# Mutating a minibinder against an Ilyomonas limi CHRD domain-containing protein

The target is a CHRD domain-containing protein from Ilyomonas limi, or possibly one domain of it: MQKRPMTSLRSGIVLLSAFFCLSTACSKNDDDNNPPATNANFAASLSGSQETPPNAETGTGTLTATYDANSNKLSYTLTWTGLTGAPTAMHFHKGQVGEPGDVEIPIAGFTAAAAGTLTATATVDEDEEEDLMEGHFYVNIHTANYQAGEIRGQVLKQ

The starting binder has 65 residues: MEYEFNVVIDGAAKATAYIAKSLDELLEYLGLDKSKIELQYEESKYAAFSYKDGDIEAIITYVIL

Predicted complex (target, then binder):
Amino acid sequence: MQKRPMTSLRSGIVLLSAFFCLSTACSKNDDDNNPPATNANFAASLSGSQETPPNAETGTGTLTATYDANSNKLSYTLTWTGLTGAPTAMHFHKGQVGEPGDVEIPIAGFTAAAAGTLTATATVDEDEEEDLMEGHFYVNIHTANYQAGEIRGQVLKQ
Amino acid sequence: MEYEFNVVIDGAAKATAYIAKSLDELLEYLGLDKSKIELQYEESKYAAFSYKDGDIEAIITYVIL
């Protein structure tokens, strides 16, 4: 057992070689399976009214993020305030507005207080990159009073 | 590795993350009595537990990696 470092490690299937695209995307003209090359900025505005089910708590949060397509890293700052207690977990989840979704990317190292800020990075795989660009992720903050989530917000390309 | 845990001990400044193969392995590593843990919430890839043993109170959560 080891104490987890600040950075998140996704499952080992991320090791897609450039060869992965050869069998499916080979055209006569060029290699149109080039890695996604688009850097992008993202933001989220978190509230209890966006939760599933919605709640009337007045806590809020913001996420700002930059995605670097060369390194496949999402660098983000998450800020929260007015929670009913310390965060017990934070994650990026895959789900549309108003839908509950599974955890995709855990967030570690957050301050255990009802207000705080966290700057961190995550490495995203090819499927997560597509979902990120399409606005299919939300960021969710769990507390003891709201174990499924107290505040959430959709992560949207700016 | 199988699980990523977050441990939020009452009074601590930050949550601490651990990667372990099971909840039992985590509790043994932390020296926590497994009879004092209680499941509070569970879904397909995520669970939350409370821990209470005298002066020590914590919330332990995990995600399945």
């Amino acid at each position: 057992m080891q104490k987890r470092p600040m950075t998140s490690l996704r499952s080992g299937i991320v090791l897609l070689s450039a060869f992965f695209c050869l069998s499916t995307a080979c055209s006569k003209n060029d290699d149109d399976n080039n890695p996604p090359a688009t850097n992008a900025n993202f933001a989220a505005s978190l509230s209890g009214s966006q939760e599933t089910p919605p709640n009337a708590e007045t806590g809020t949060g913001t996420l700002t993020a930059t995605y670097d397509a060369n390194s496949n890293k999402l660098s983000y700052t998450l800020t929260w305030t007015g929670l009913t207690g310390a965060p017990t977990a934070m994650h990026f989840h895959k789900g549309q507005v108003g839908e509950p979704g599974d955890v995709e990317i855990p967030i570690a190292g957050f301050t255990a207080a009802a207000a705080g800020t966290l700057t961190a990075t995550a490495t995203v795989d090819e499927d997560e990159e597509e979902d990120l660009m399409e606005g299919h992720f939300y960021v969710n903050i769990h507390t003891a009073n709201y174990q499924a989530g107290e505040i959430r917000g959709q992560v949207l390309k700016q | 590795m199988e699980y990523e845990f977050n441990v939020v001990i009452d009074g601590a400044a930050k949550a601490t993350a651990y990667i372990a193969k099971s909840l039992d392995e985590l509790l043994e590593y932390l020296g926590l009595d497994k009879s004092k843990i209680e499941l509070q919430y569970e879904e397909s890839k995520y669970a939350a537990f409370s821990y209470k043993d005298g002066d020590i109170e914590a919330i332990i959560t995990y995600v399945i990696l």

The target site includes strand residues Thr88, Ala89, His91, Val103, Pro106 and His142, with loops bearing Phe110, Ala112 and Gln147. The starting binder also touches the target's N-terminus. All structures and outcomes here come from computer predictions of the interface, not from measurements. Each trial mutates the best binder so far, the parent sequence, and is compared with it.

## Ala13Val/Ala17Gln/Tyr18Phe

What happens when one loop residue and two in strand 2 change together? The result is a predicted loss. Val13 keeps its backbone hydrogen bond to target Ala112, but Gln17 leaves the backbone pairing with target Arg4 and rests against target Ala108. Phe18 moves from target Lys3 to Met6. Disturbed pairing with the target's N-terminus may be the cost, though no mutation is isolated.

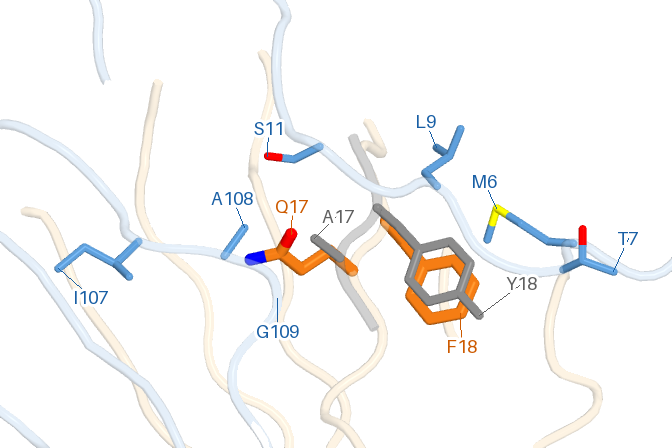
Ala17Gln/Tyr18Phe near target Met6 and Ala108, with old side chains gray, new ones orange and target residues blue. Here and below, any dashes link polar atoms that lie close in one sampled model; only those that persist from model to model count as bonds in the text.

## Val8Ala

How does a smaller side chain fare in strand 1? It brings a large predicted loss. Val8 lies against target Thr88, whereas Ala8 makes no consistent contact. A lone methyl group is probably too short to fill this space.

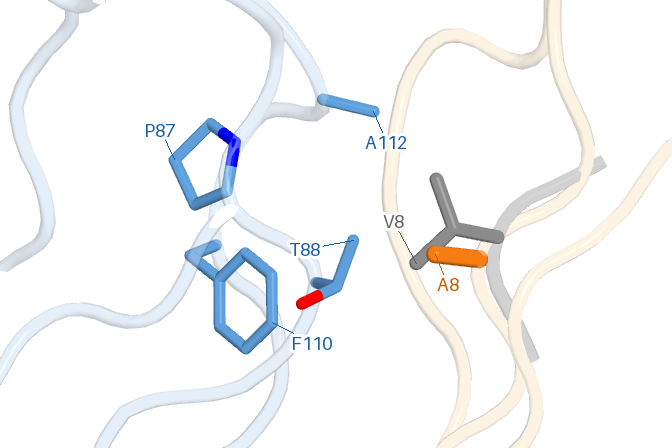
Val8Ala beside target Thr88 and Phe110.

## Ala15Ser

What does a hydroxyl do at this loop position? The prediction is essentially unchanged. Ser15 preserves alanine's packing and backbone pairing with target Phe110, and adds hydrogen bonding to the backbone of target Gly109 and Phe110. Binder Thr61, however, loses its hold on target Thr88, which may offset the addition. The mutation is not kept.

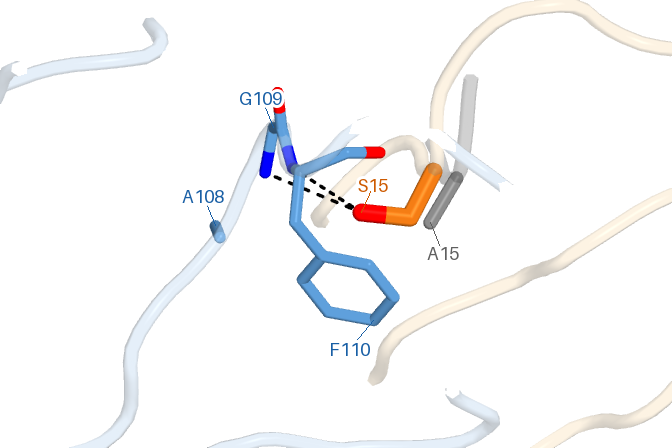
Ala15Ser beside target Gly109 and Phe110.

## Ala15Gly/Tyr46Phe/Leu65Lys

What follows from removing a methyl and a hydroxyl while adding a charge? A large loss is predicted. Gly15 gives up both packing and backbone pairing with target Phe110. Phe46 retains tyrosine's contacts with target Ala89, His91 and His142 and adds Val103. Lys65 forms a salt bridge with target Glu128, while binder Glu4 loses one with target Arg4. The loosened loop at position 15 is a plausible cause, but the mutations cannot be separated.

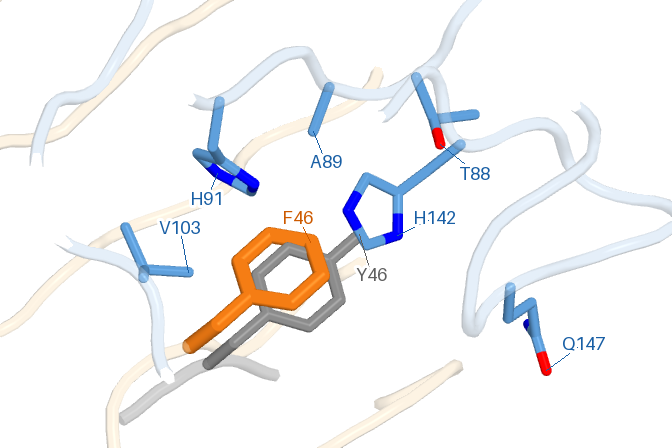
Tyr46Phe among target Ala89, His91, Val103 and His142.

## Tyr41Ser/Tyr46Thr/Val63Leu

How does the binder respond to two smaller residues and one larger? The predicted loss is large, and the binder cannot be placed reliably. In the parent sequence, Tyr41 covers target Gln147 and Ala148, Tyr46 meets the target's His91 and His142, and Val63 sits on target Val103 and Pro106. Serine and threonine probably cannot replace the broad surfaces of the rings, although the new contacts are unknown.

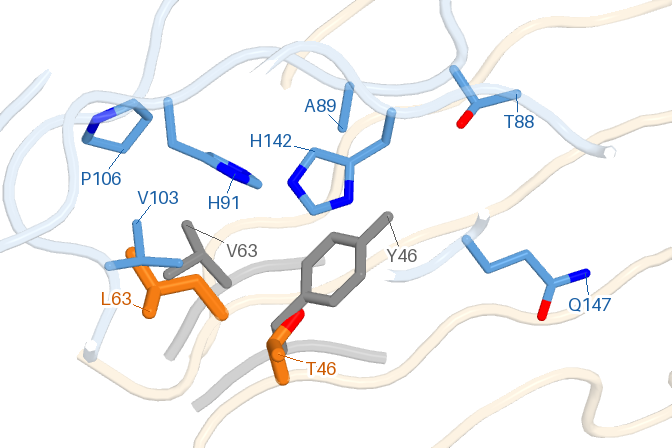
Tyr46Thr/Val63Leu with target His91, Val103, Pro106 and His142.

## Leu26Tyr/Gln40His/Thr61Asp

What about changes spread over the helix and two strands? These give a large predicted loss, with no dependable binding position. In the parent sequence, Leu26 touches target Met1 and Gln40 grazes target Gln147. Thr61 rests on target Thr88 and Ala89 and hydrogen bonds to the former's backbone. Burying an aspartate there could be costly, but the other mutations may contribute.

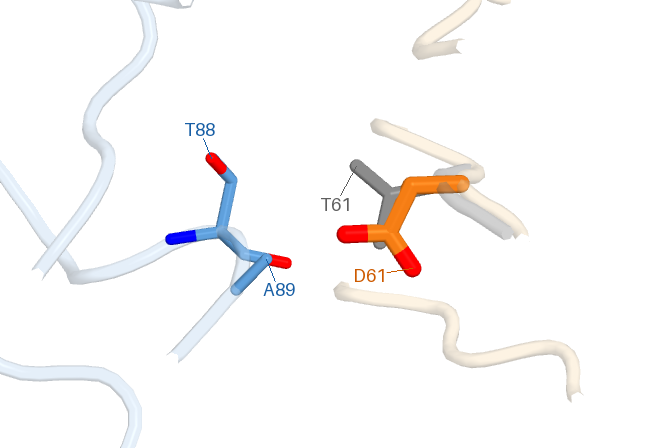
Thr61Asp near target Thr88 and Ala89, with the variant overlaid on the parent's pose.

## Val8Tyr

How does an aromatic ring fare at position 8? It produces a large predicted loss and an uncertain placement. Valine fits against target Thr88, and tyrosine may be too bulky for that space. Together with Val8Ala, this suggests a limited range of acceptable sizes.

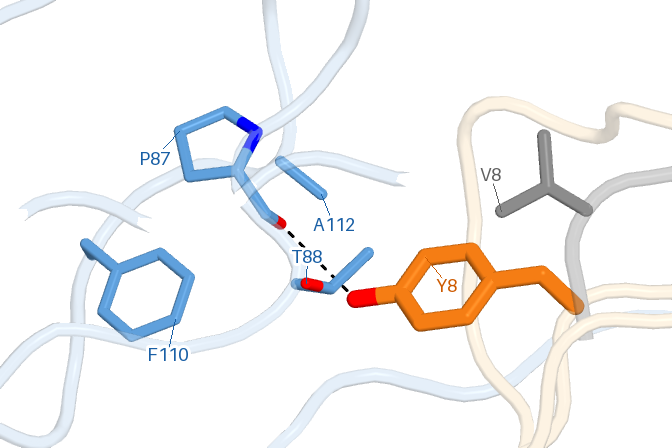
Val8Tyr near target Thr88, Phe110 and Ala112.

## Lys45Arg

Does the kind of positive side chain matter in this loop? The predicted outcome hardly moves. Lys45 lies against target Asp102, while Arg45 instead hydrogen bonds to the backbone of target Val103. The exchange appears even, and lysine stays.

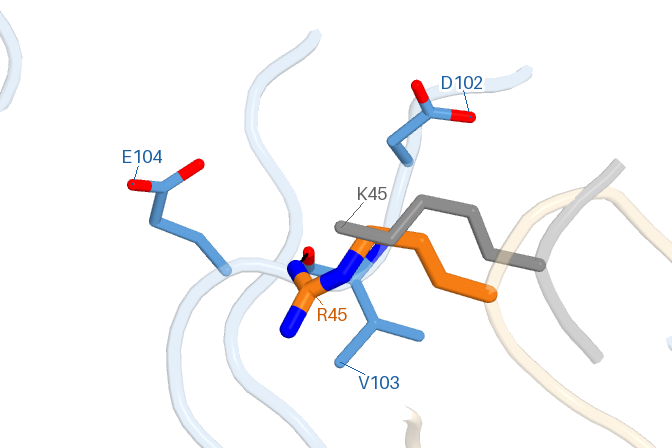
Lys45Arg beside target Asp102 and Val103.

## Val8Ile/Ala13Gly/Ala15Thr

What comes of adjusting three small residues in strand 1 and the following loop? A gain is predicted, and all three enter the parent sequence. Ile8 keeps valine's contact with target Thr88 and also reaches target Phe110. Thr15 maintains packing and backbone pairing with that phenylalanine, adding a hydrogen bond to the backbone of target Gly109. Gly13 loses its backbone bond to target Ala112.

Fuller packing around target Phe110 may explain the gain, though no mutation earns individual credit. Hydrogen bonding alone seems insufficient, since Ser15 also offers it.

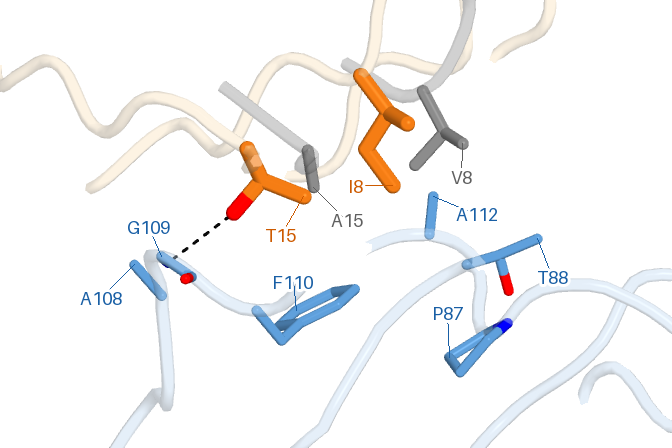
Val8Ile/Ala15Thr with target Thr88, Gly109 and Phe110.

## Glu4Asn

What does a shorter, neutral residue do at position 4? The model predicts a loss. Glu4 lies against target Pro106, which Asn4 only brushes, and the binder shifts, trading several other contacts. Glutamate's longer chain may offer better packing against the proline ring.

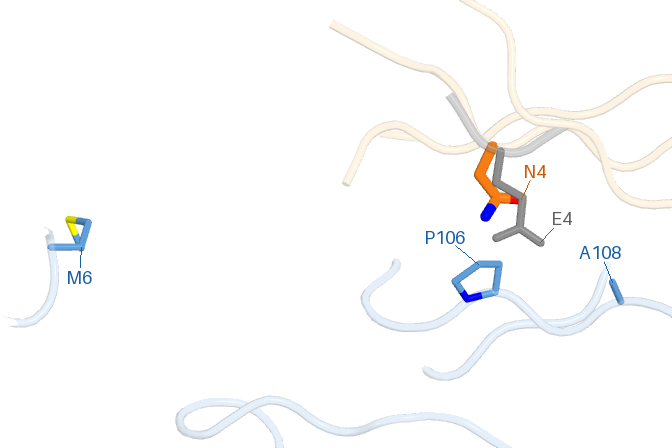
Glu4Asn near target Pro106.

## Ile59Ser

How does a small polar residue fare in strand 5? This too is a predicted loss. Ile59 packs against target Thr88, but Ser59 scarcely reaches it. The binder moves, and its Ile8 trades target Phe110 for Ala112. Target Thr88, with its methyl group, seems to favor a substantial nonpolar neighbor.

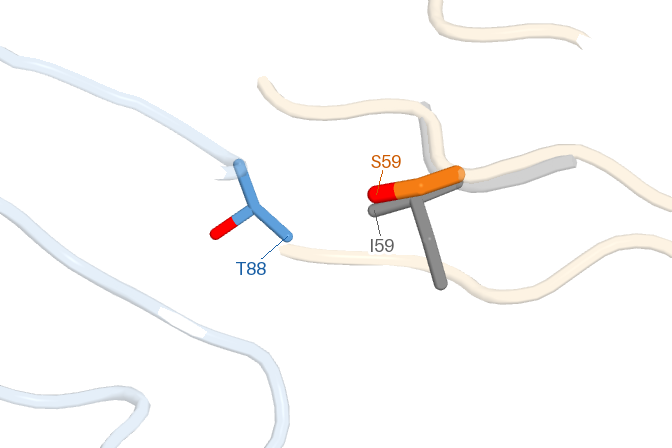
Ile59Ser beside target Thr88, with the old binder overlaid on the new pose.

## Ile56Lys

What does a positive charge do earlier in the same strand? It makes no appreciable predicted difference. Neither isoleucine nor lysine contacts the target consistently here, which fits the neutral result. The parent sequence stays as it is.

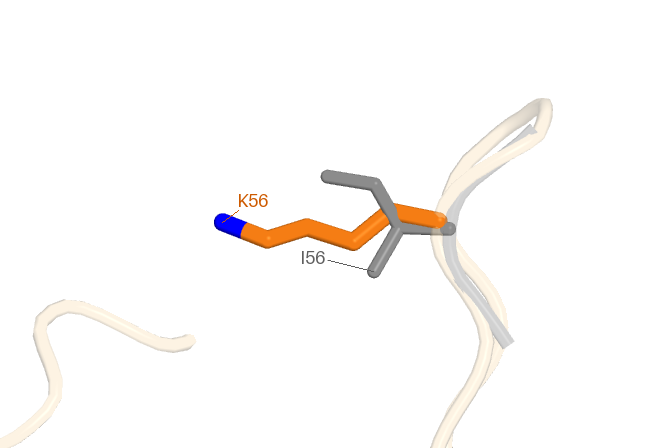
Ile56Lys, with no target residue close enough to draw.

## Lys21Asn/Tyr46Phe/Ile56Lys

What happens when two previously tried mutations join Lys21Asn? The combination yields a predicted gain and becomes the parent sequence. Positions 21 and 56 stay clear of the target. Phe46 meets the same target residues as tyrosine now does, Ala89, His91, Val103 and His142, while binder Gln40 gains a backbone hydrogen bond to target Gln147.

Removing the hydroxyl might ease burial of the ring, but the contacts do not settle the cause. Tyr46Phe has now appeared in both a loss and a gain, showing how little a combination says about any one member.

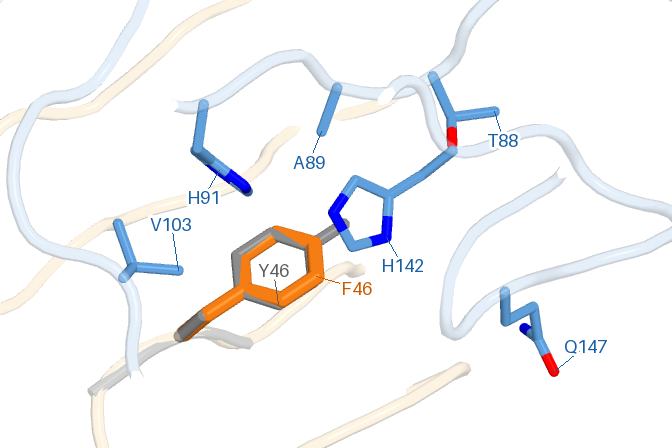
Tyr46Phe against target Ala89, His91, Val103 and His142.

## Asp10Gly

What does glycine do in the loop after strand 1? It gives a predicted gain and is carried forward. Neither residue has a lasting target contact, yet the binder shifts. Its Asn6 moves from target Ala108 to Phe110, its Ile8 from target Phe110 to Ala112, and its Thr61 packs against target Ala89. Glycine may let the loop turn more easily, or removing the charge may help. The contacts alone do not explain the result, since Ile59Ser produces some of the same exchanges.

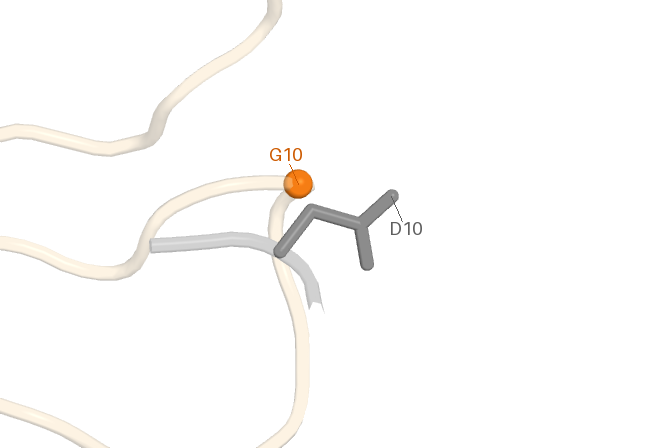
Asp10Gly, with no target residue near enough to show.

## Glu4Arg/Gln40Asn/Phe46Ile

How do a charge reversal, a shorter amide and a branched side chain combine? They bring a large predicted loss, leaving the placement unresolved. In the parent sequence, Glu4 touches target Pro106, Gln40 skims target Gln147, and Phe46 lies against target His91 and His142. Isoleucine may be a poor substitute for that flat ring, though the charge reversal could also matter.

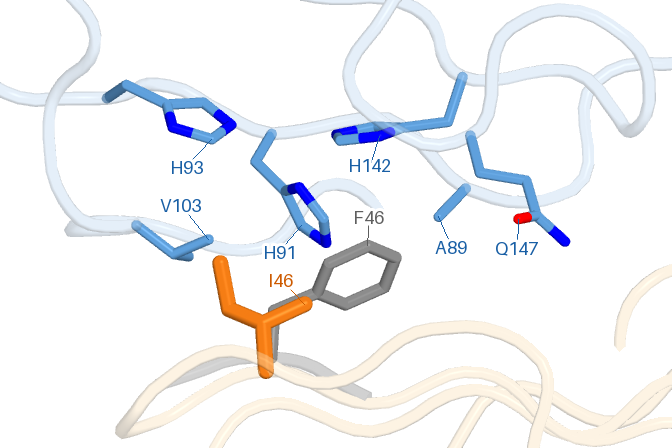
Phe46Ile near target His91, Val103 and His142, with the variant overlaid on the parent's pose.

## Gly13Gln/Tyr41Glu/Phe46Ser

What if a glycine and two aromatic residues become polar side chains? Again the predicted loss is large, and no trustworthy arrangement emerges. The parent's Gly13 now has a backbone hydrogen bond to target Ala112, Tyr41 covers target Gln147 and Ala148, and Phe46 occupies the target's histidine patch. Removing both rings probably strips away too much packing surface.

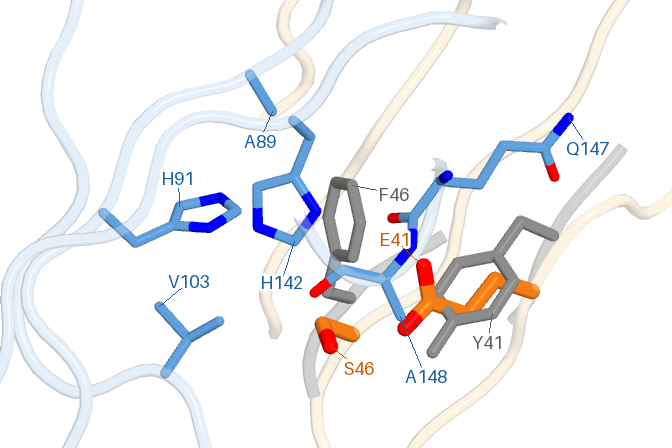
Tyr41Glu/Phe46Ser with target His91, His142, Gln147 and Ala148.

## Glu4Thr/Glu43His/Phe46Tyr

How does tyrosine fare at position 46 alongside two glutamate replacements? A large predicted loss follows. The binder shifts, Thr4 loses target Pro106, and His43 gives up glutamate's faint contact with target His93, Gly101 and Val103. Tyr46 holds target Ala89, His91 and His142 but not Val103. The result at position 4 echoes Glu4Asn, although any of the three could contribute.

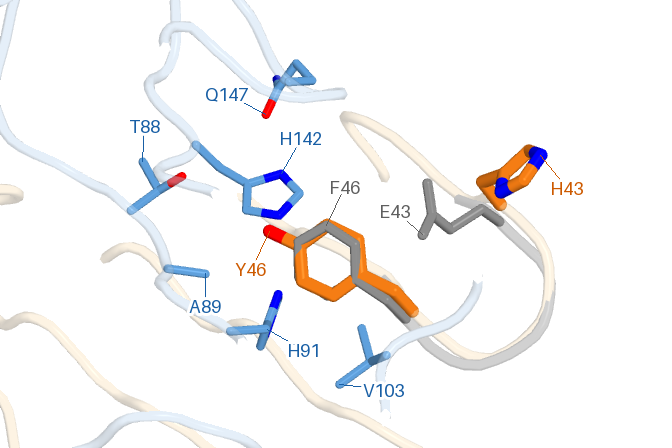
Glu43His/Phe46Tyr near target His91, Val103 and His142, with the old binder overlaid on the new pose.

## Ala12Ile/Phe46Gln/Leu65Glu

What about an amide at position 46, with changes in a loop and at the C-terminus? The prediction is a large loss, without a credible docked position. The parent's Ala12 only grazes target Ala86 and Ala112, and its Leu65 only grazes target Pro106. Phe46 is much more deeply involved, making the missing ring the likeliest, though unproven, cause.

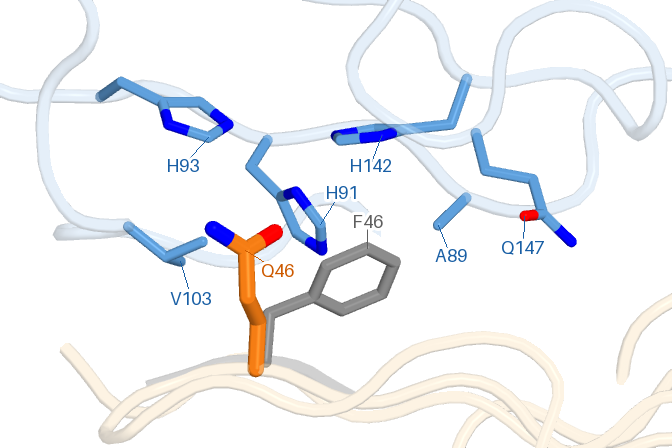
Phe46Gln near target His91, Val103 and His142, with the variant overlaid on the parent's pose.

## What the target wants from a binder

The best design carries Val8Ile/Asp10Gly/Ala13Gly/Ala15Thr/Lys21Asn/Tyr46Phe/Ile56Lys, with a confidently modelled interface and a large predicted gain over the start: MEYEFNVIIGGAGKTTAYIANSLDELLEYLGLDKSKIELQYEESKFAAFSYKDGDKEAIITYVIL

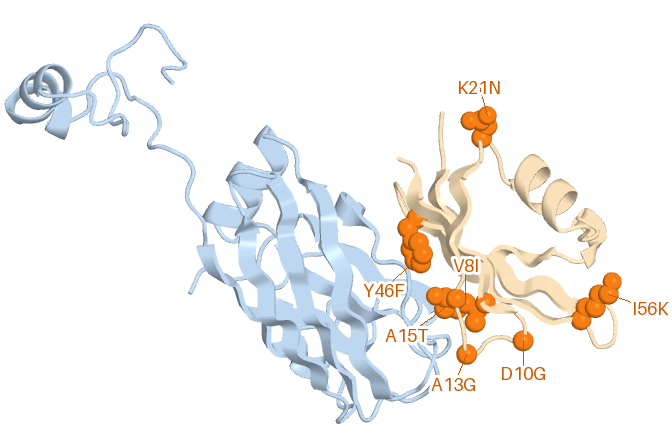
The final complex, with the target pale blue, the binder pale orange and side chains that differ from the start as orange spheres.

The predictions favor an aromatic ring at binder position 46, here phenylalanine, against target Ala89, His91, Val103 and His142. Every nonaromatic replacement leaves the placement uncertain, although always alongside other mutations. Nearby, binder Tyr41 covers target Gln147 and Ala148, Thr61 meets target Ala89, and Val63 meets target His91, Val103 and Pro106. These are tested only in combinations, none of which favors replacing them.

Around target Thr88, the predictions favor branched nonpolar side chains: isoleucine or valine at binder position 8 and isoleucine at 59. Target Phe110 is met by binder Asn6 and Thr15, with position 15 suiting a small side chain that packs and can hydrogen bond to the target backbone. Glycine is favored at binder position 10, the backbone of Gly13 pairs with target Ala112, and Glu4 supplies the reach to target Pro106.

The clearest mutations to avoid, according to the predictions, are alanine or tyrosine at 8, serine at 59 and asparagine at 4. Combinations also caution against glycine at 15, aspartate at 61 and removing the rings at 41 and 46.